Designing an antibody Fv against Pectinatus deoxyadenosine/deoxycytidine kinase

Target kinase: MIITVVGICASGKSTLVKGLRNFGYDAHNIAQEHSCVQKLWQKNQPDLLILLDAQLVSVQKRRRPSWTQERIDIQHERLLNARENCNLYIQTDTLSIDQVLTKAIDYIKNYHIIAAN

Starting antibody: VH: DVQLQESGPSLVKPSQTLSLTCSVTGDSLSLFLDSWIRKFPGNRLEYMGYVNIKGKVYYNPSLKSRISITRDTSKNQYYLDLNSVTTEDTATYYCANLDDDYWGQGTLVTVSA VL: DIVLTQSPATLSVTPGNSVSLSCRASQSVKKDLHWYQQKSHESPRLLIKYAILKASGIPSRFSGSGSGTDFTLSINSVETEDFGMYFCQQDNGGHLTFGGGTKLEIK

Co-folded model of the target and the binder:
């Protein structure tokens, strides 16, 4: 099972991928937020697409203190196709690294039941 | 968020069937593993079983001949029936969703003549 | 069934000291081992999921380690609110079982 993680800058993509790999999952980070190619996330033909998000205040605190909402909106535009097609969306603003990883693992383990919708 | 509440009798006679209801309220999350767990005097926990949204069940092998877990999705309820009870079935019974860590308050059921 | 053996059965500790609670599985459960706390007259509360991942709102003094058959819950600088029962639970392979518990009590 191939898992692809996309999301805006400072949403925790690399950390989630590292955690998932440590649990034995075939997880990959794709820099969709930096690409005008709307379907870049399809490059490795993932079985699951996870989208991570964060609000401006979290992005500023984590990595980009000078960013404005306009910068976030640009990345959201590049992520529109991924947002429409993701299997799991996680807003990371109030979640710890452990909580994000737990939500991802819970979803993966229950995939055949949850994805029925 | 989600709230779980056990209801049913607090006293059951030996050889009768213990019947409990779990009522689920609040914002809908997955009712994926609608579980029953009991705690005996002496603080031992026993996982009794689950029913999932598609009606598939799992029963603890030690209870398999006596237990039934069912659900009614239209009422957001699921149920425990434990047949042929003895005093050894005296315990606090919990309904729970272990994926999201939601637990009812628990209900003490005493099996006594 | 996978049997989870917790030790010690009772652990007496003076607040401020650190403790480790053991859970051993009769066969590998990989990382599908979870820790719960239950205080008197309360429902159980999830502390650690998947051996190492802290649940929401759990203080930093709690940590989990291990994989396969040997697991440890560590509590640095035990506080008076930490006294109660601790259970491990596994759900590897579709069977869900609890350990027998460790009672953490004041020395």
């Amino acid at each position: 099972m191939i898992i692809t993680v996309v999301g805006i800058c400072a949403s925790g993509k690399s950390t989630l991928v590292k955690g998932l790999r440590n649990f034995g999952y075939d997880a990959h980070n794709i820099a969709q937020e930096h690409s005008c190619v709307q379907k870049l996330w399809q490059k490795n033909q993932p079985d699951l697409l996870i989208l991570l998000d964060a609000q401006l205040v979290s992005v500023q605190k984590r990595r980009r203190p000078s960013w404005t909402q306009e910068r976030i909106d640009i990345q959201h535009e590049r992520l529109l196709n991924a947002r429409e097609n993701c299997n799991l969306y996680i807003q990371t603003d109030t979640l710890s690294i452990d909580q994000v990883l737990t939500k991802a693992i819970d979803y993966i383990k229950n995939y055949h039941i949850i994805a029925a919708n | 968020d989600v709230q779980l509440q056990e209801s049913g009798p607090s006293l059951v006679k030996p050889s009768q069937t213990l019947s409990l209801t779990c009522s689920v309220t609040g914002d809908s999350l997955s009712l994926f593993l609608d579980s029953w767990i009991r705690k005996f005097p002496g603080n031992r926990l026993e996982y009794m079983g689950y029913v999932n949204i598609k009606g598939k069940v799992y029963y603890n092998p030690s209870l398999k001949s006596r237990i039934s877990i069912t659900r009614d999705t239209s009422k957001n309820q699921y149920y425990l029936d434990l047949n042929s009870v003895t005093t050894e079935d005296t315990a606090t019974y919990y309904c729970a969703n272990l994926d999201d860590d939601y637990w009812g308050q628990g209900t003490l059921v005493t099996v006594s003549a | 069934d996978i049997v989870l053996t917790q030790s010690p059965a009772t652990l007496s500790v003076t607040p401020g000291n650190s403790v480790s609670l053991s859970c051993r599985a009769s066969q590998s459960v990989k990382k599908d081992l979870h820790w719960y706390q239950q205080k008197s007259h309360e429902s159980p509360r999830l502390l650690i999921k998947y051996a190492i991942l802290k649940a929401s709102g759990i203080p930093s003094r709690f940590s989990g380690s291990g994989s396969g058959t040997d697991f440890t819950l560590s509590i640095n600088s035990v506080e008076t609110e930490d006294f109660g029962m601790y259970f491990c639970q596994q759900d590897n392979g579709g069977h869900l079982t609890f350990g027998g518990g460790t009672k953490l009590e004041i020395k």

The site is mostly helical, comprising target Asn22, Phe23 and residues between Asp98 and the terminal Asn117. At the start, the light chain touches target Phe23 and the helix from Asp98 to Lys109, while heavy-chain Phe32 rests against target Asn110. Numbering is sequential along each chain, without an antibody scheme.

All structures and outcomes here are computed predictions, untested by experiment. Each trial makes one or more swaps in the best design so far, called the parent, and only an improvement replaces it.

1. What is the expected effect of threonine in place of light-chain Leu53? Result: binding is expected to weaken greatly. This CDR-L2 leucine nestles against target Phe23, Asp98, Leu101 and Thr102, whereas the threonine variant cannot be placed reliably on the target. A short, polar side chain probably covers this largely hydrophobic patch poorly.

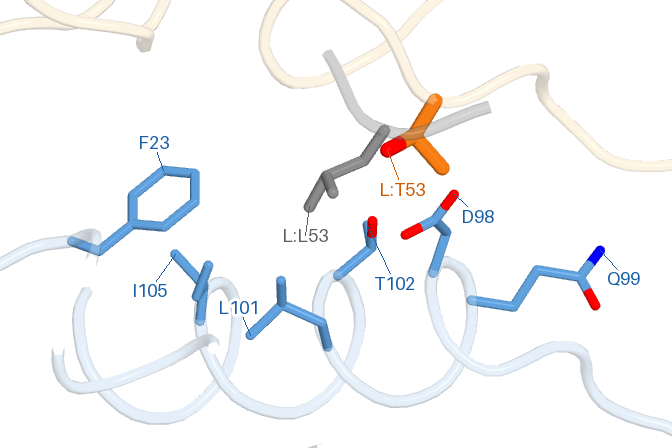
Threonine (orange) in place of light-chain Leu53 (gray), with target residues in blue, including Phe23, Leu101 and Thr102. In every panel, a dashed line is a polar contact in that particular model; the text counts only contacts that most of the models share.

2. Do arginine in place of light-chain Lys49 and threonine in place of light-chain Ser56 improve on the parent? Result: no, they are a predicted step backward. Framework position 49 still touches target Thr102 and forms a salt bridge with Asp106, and CDR-L2 position 56 still hydrogen-bonds to target Gln99. These unchanged contacts neither explain the loss nor single out either swap.

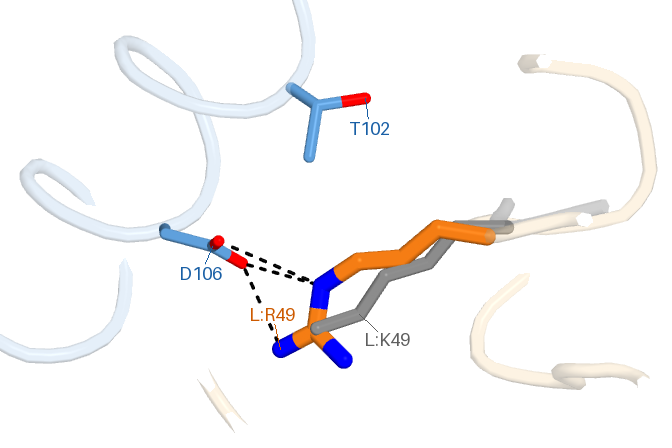
Arginine in place of light-chain Lys49, with target Thr102 and Asp106.

3. Would valine in place of light-chain Leu53 make binding worse or better? Result: far worse, by prediction. Leucine's packing around target Phe23 and Leu101 gives way to an uncertain binding arrangement. Valine is nonpolar but shorter and branched nearer the backbone, so hydrophobicity alone seems insufficient.

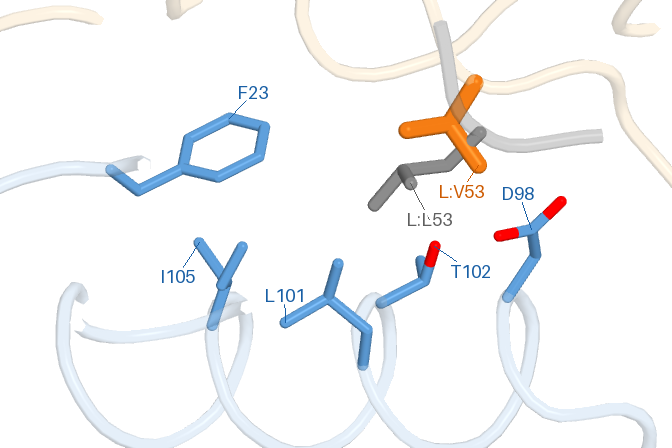
Valine in place of light-chain Leu53, with target Phe23, Leu101 and Thr102.

4. With tryptophan in place of light-chain Leu53, is the complex more or less stable? Result: it is predicted to be much less stable. No dependable arrangement emerges for this variant either. The large, rigid ring may not fit where leucine meets target Phe23 and the neighboring helix.

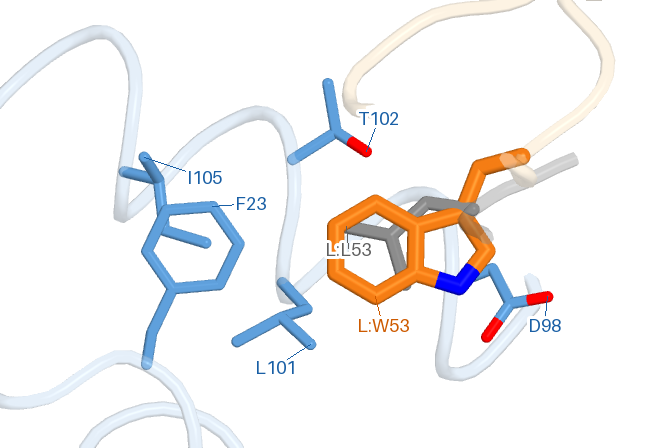
Tryptophan in place of light-chain Leu53, with target Phe23, Leu101 and Ile105.

5. How is alanine in place of heavy-chain Asp99 expected to affect binding? Result: it is expected to enhance binding. The CDR-H3 aspartate only grazes target Asp106 and Asn110, and alanine keeps just a faint contact with Asp106. Removing a negative charge near the target's aspartate plausibly relieves repulsion. The swap joins the parent.

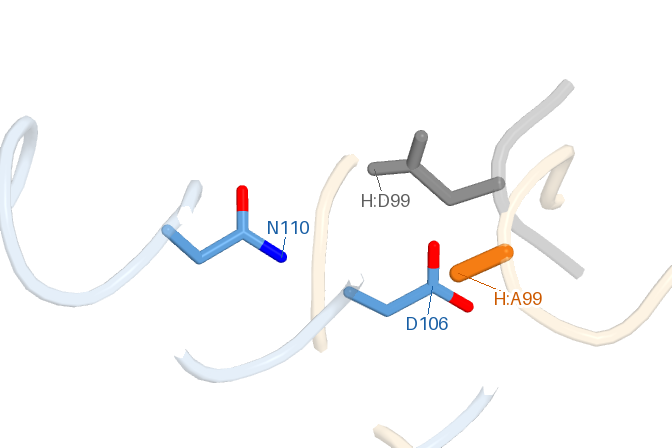
Alanine in place of heavy-chain Asp99, with target Asp106 and Asn110.

6. Is isoleucine in place of light-chain Leu53 an improvement? Result: no, it is a predicted setback. Isoleucine keeps target Phe23, Asp98 and Leu101 but loses Thr102, and the backbone hydrogen bond from light-chain Lys54 to target Asp98 disappears. Heavy-chain Phe32 gains packing against target Asp106, and light-chain Asp91 a salt bridge to target Lys109, without making up the difference. Since isoleucine and leucine are the same size, shape appears to matter.

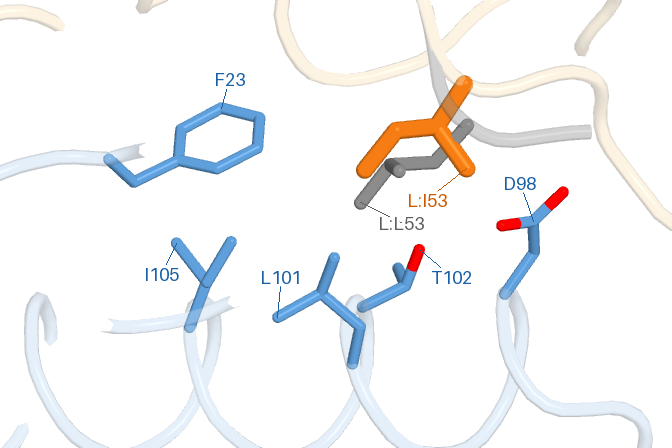
Isoleucine in place of light-chain Leu53, with target Phe23, Asp98, Leu101 and Thr102.

7. Would proline in place of heavy-chain Ile53 make a worse or a better binder? Result: neither, in the prediction. The CDR-H2 isoleucine has no lasting target contact, and proline merely brushes target Asn117. Heavy-chain Lys54 gains a hydrogen bond to the backbone of target Ala116, with no evident benefit. The parent keeps isoleucine.

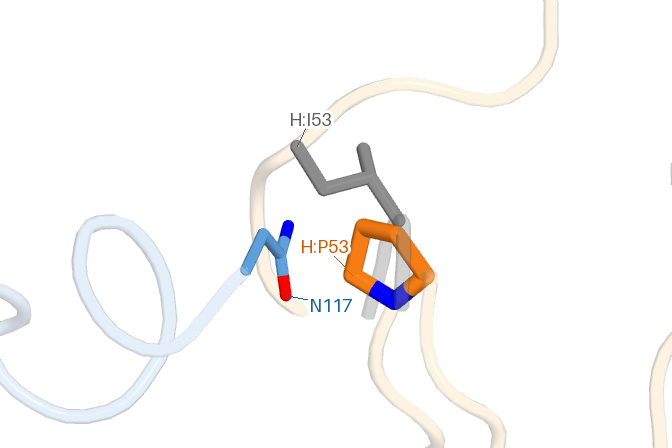
Proline in place of heavy-chain Ile53, with target Asn117.

8. With leucine in place of light-chain Asp32 and tyrosine in place of light-chain Asn92, does the complex gain or lose stability? Result: it is modelled as less stable. In CDR-L1, position 32 trades its salt bridge with target Lys109 for simple packing, although light-chain Asp91 now pairs with that lysine. Position 92, in CDR-L3, has no regular contact before or after. The lost charge pair may be responsible, but the swaps are not tested separately.

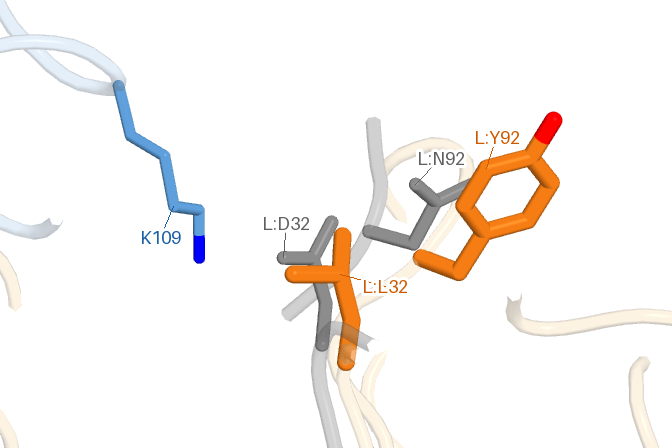
Leucine and tyrosine in place of light-chain Asp32 and Asn92, with target Lys109.

9. What should we expect from alanine in place of heavy-chain Leu33? Result: essentially no effect on predicted binding. The CDR-H1 leucine's glancing contact with target Asn110 vanishes, and the antibody shifts on the target. That contact seems to contribute little, and the parent stays as it is.

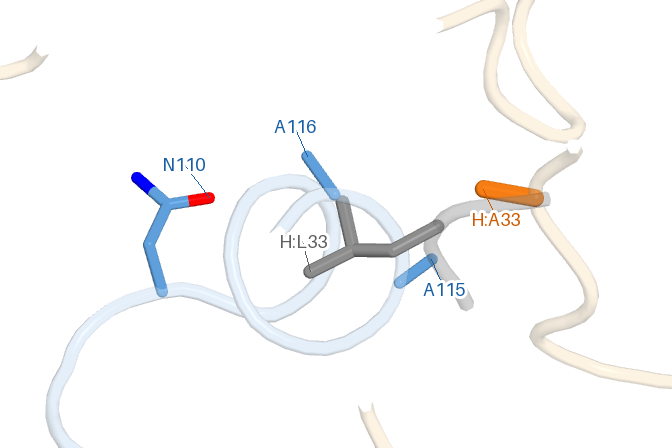
Alanine in place of heavy-chain Leu33, with target Asn110, Ala115 and Ala116.

10. Does alanine in place of heavy-chain Leu33, together with leucine in place of heavy-chain Asp100, improve on the parent? Result: yes, an improvement is predicted. Position 33 again loses its faint touch on target Asn110, and CDR-H3 position 100 has no steady contact in either form. The gains lie elsewhere: heavy-chain Leu31 meets target Ile114, heavy-chain Tyr50 meets target Ile113, and heavy-chain Asn52 hydrogen-bonds to the Ile113 backbone. Since alanine alone is neutral, Leu100, by itself or with Ala33, may help seat the heavy chain against the helix end. Both swaps are carried forward.

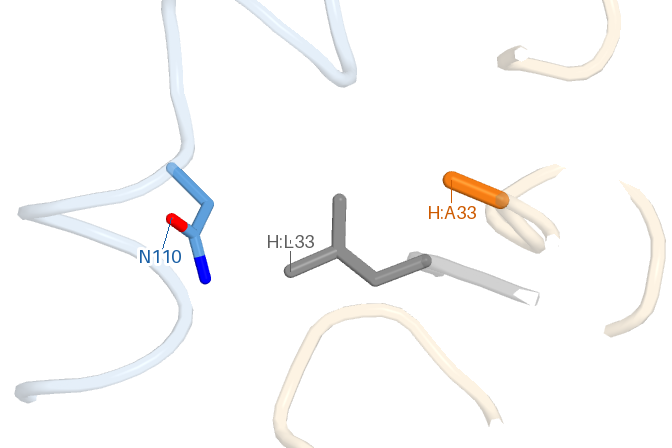
Alanine in place of heavy-chain Leu33, with target Asn110.

11. Would binding be worse or better with leucine in place of heavy-chain Lys54? Result: it is predicted to be far worse. In the parent, this CDR-H2 lysine hydrogen-bonds to the backbone of target Ala115, while leucine finds no lasting partner. Heavy-chain Leu31, Tyr50 and Asn52 also lose their hold on target Ile113 and Ile114, suggesting that these contacts depend on one another.

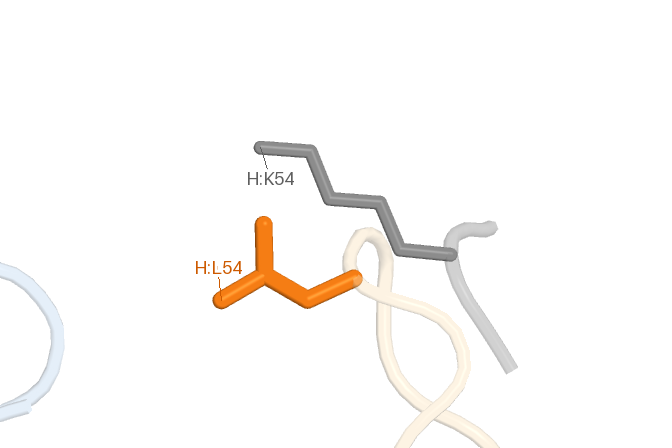
Leucine in place of heavy-chain Lys54, with the old binder overlaid on the new pose and no target residue near enough to draw.

12. Does arginine in place of light-chain Lys31 leave the complex more or less stable? Result: about equally stable, as modelled. Either residue lies against target Phe23 from CDR-L1, probably because both offer a long aliphatic stem to the ring. Lysine stays.

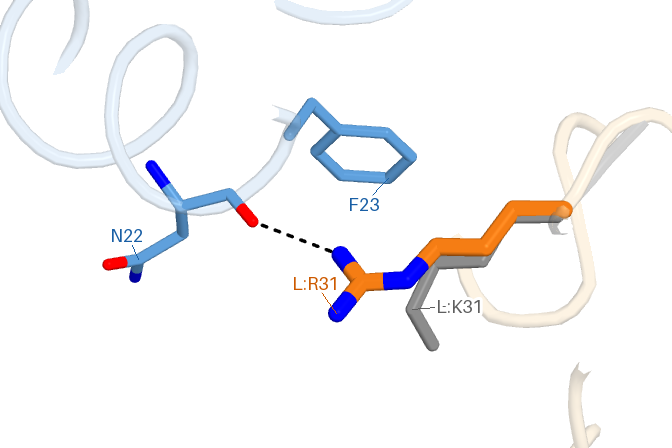
Arginine in place of light-chain Lys31, with target Asn22 and Phe23.

13. What is the expected effect of glutamate in place of heavy-chain Tyr50? Result: binding is expected to diminish. The CDR-H2 tyrosine leans on target Ile113, a nonpolar side chain that charged glutamate is unlikely to suit. That contact goes, along with those of heavy-chain Leu31, Asn52 and Lys54 to target Ile114, Ile113 and Ala115, respectively.

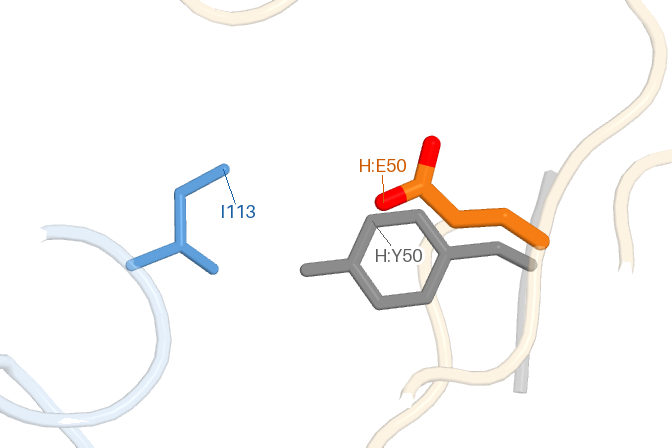
Glutamate in place of heavy-chain Tyr50, with target Ile113.

14. Are arginine in place of light-chain Lys31 and valine in place of light-chain Ala51 an advance on the parent? Result: no, the predictions are roughly equal. Arginine keeps the contact with target Phe23 and adds a hydrogen bond to the backbone of target Asn22. Neither residue at CDR-L2 position 51 engages the target consistently. The new bond may do little more than replace one to water, and neither swap is kept.

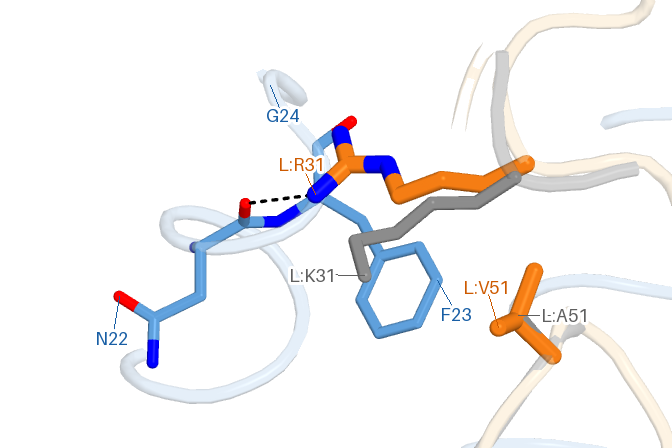
Arginine and valine in place of light-chain Lys31 and Ala51, with target Asn22, Phe23 and Gly24.

15. In the current parent, would proline in place of heavy-chain Ile53 make binding worse or better? Result: better, by prediction. Where isoleucine has no steady contact, proline settles against target Ile114, and heavy-chain Lys56 reaches target Asn117. The same swap is neutral in trial 7, so heavy-chain Ala33 and Leu100, added since, probably position CDR-H2 where the compact ring is useful. Proline is carried forward.

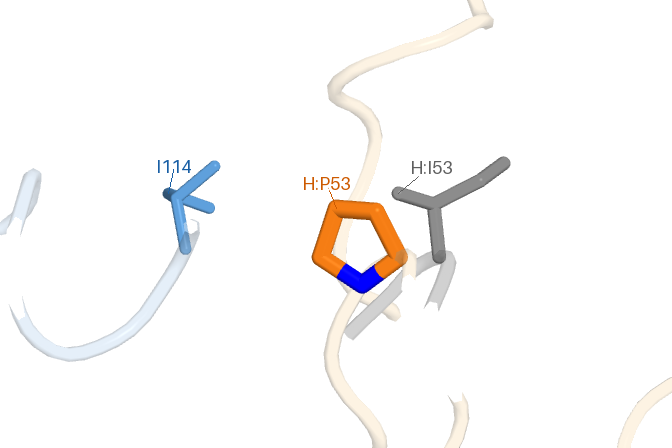
Proline in place of heavy-chain Ile53, with target Ile114.

16. With valine in place of heavy-chain Asn52 and arginine in place of light-chain Lys49, is the complex more or less stable? Result: it is computed to be less stable. Valine touches target Ile113 but gives up asparagine's hydrogen bonds to the backbone of Ile113 and Ala116, and heavy-chain Lys56 loses contact with target Ala116. Arginine keeps target Thr102 and the Asp106 salt bridge, adding packing against that aspartate. The lost hydrogen bonds are a plausible cause, but arginine also features in the setback of trial 2, so neither swap can be blamed alone.

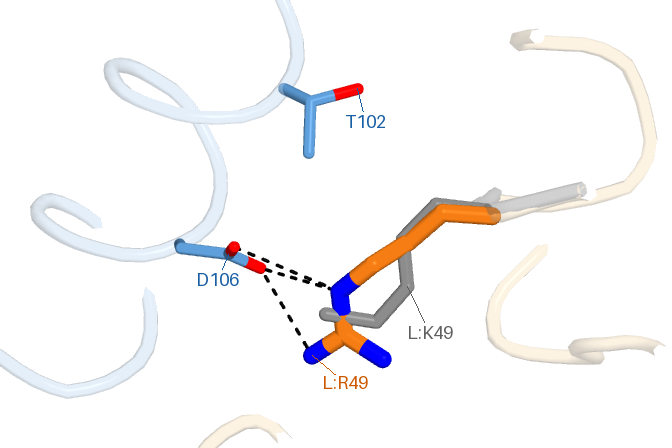
Arginine in place of light-chain Lys49, with target Thr102 and Asp106.

The best design comes from trial 15 and is predicted to bind far better than the start, with a confidently modelled interface. It carries heavy-chain Ala33, Pro53, Ala99 and Leu100, and its light chain is unchanged.

Final antibody: VH: DVQLQESGPSLVKPSQTLSLTCSVTGDSLSLFADSWIRKFPGNRLEYMGYVNPKGKVYYNPSLKSRISITRDTSKNQYYLDLNSVTTEDTATYYCANLALDYWGQGTLVTVSA VL: DIVLTQSPATLSVTPGNSVSLSCRASQSVKKDLHWYQQKSHESPRLLIKYAILKASGIPSRFSGSGSGTDFTLSINSVETEDFGMYFCQQDNGGHLTFGGGTKLEIK

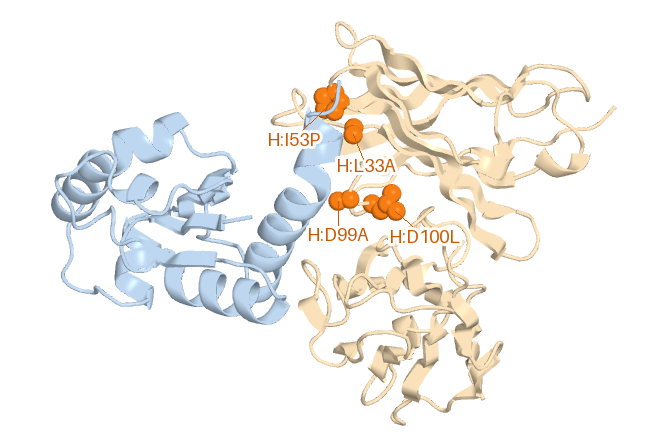
The final complex, with the target pale blue, the binder pale orange and the side chains that differ from the start as orange spheres.

On the light chain, the predictions favor leucine at position 53, against target Phe23, Asp98, Leu101 and Thr102, over smaller, larger or differently branched replacements. Around it, light-chain Lys31, Tyr50 and Ile52 also cover target Phe23, and the tyrosine hydrogen-bonds to target Asp106. The favored design matches the helix's charges, pairing light-chain Asp32 with target Lys109 and light-chain Lys49 with target Asp106.

On the heavy chain, the predictions favor nonpolar surfaces from Leu31, Tyr50, Pro53 and Leu98 against target Ile113 and Ile114, with polar heavy-chain Asn52 bonding to the target backbone. They argue against acidic residues at heavy-chain positions 50 and 99, and against leucine in place of heavy-chain Lys54, although that lysine has no steady contact in the final model. An added contact does not always improve predicted binding, and a neutral swap can merit another trial once its surroundings change.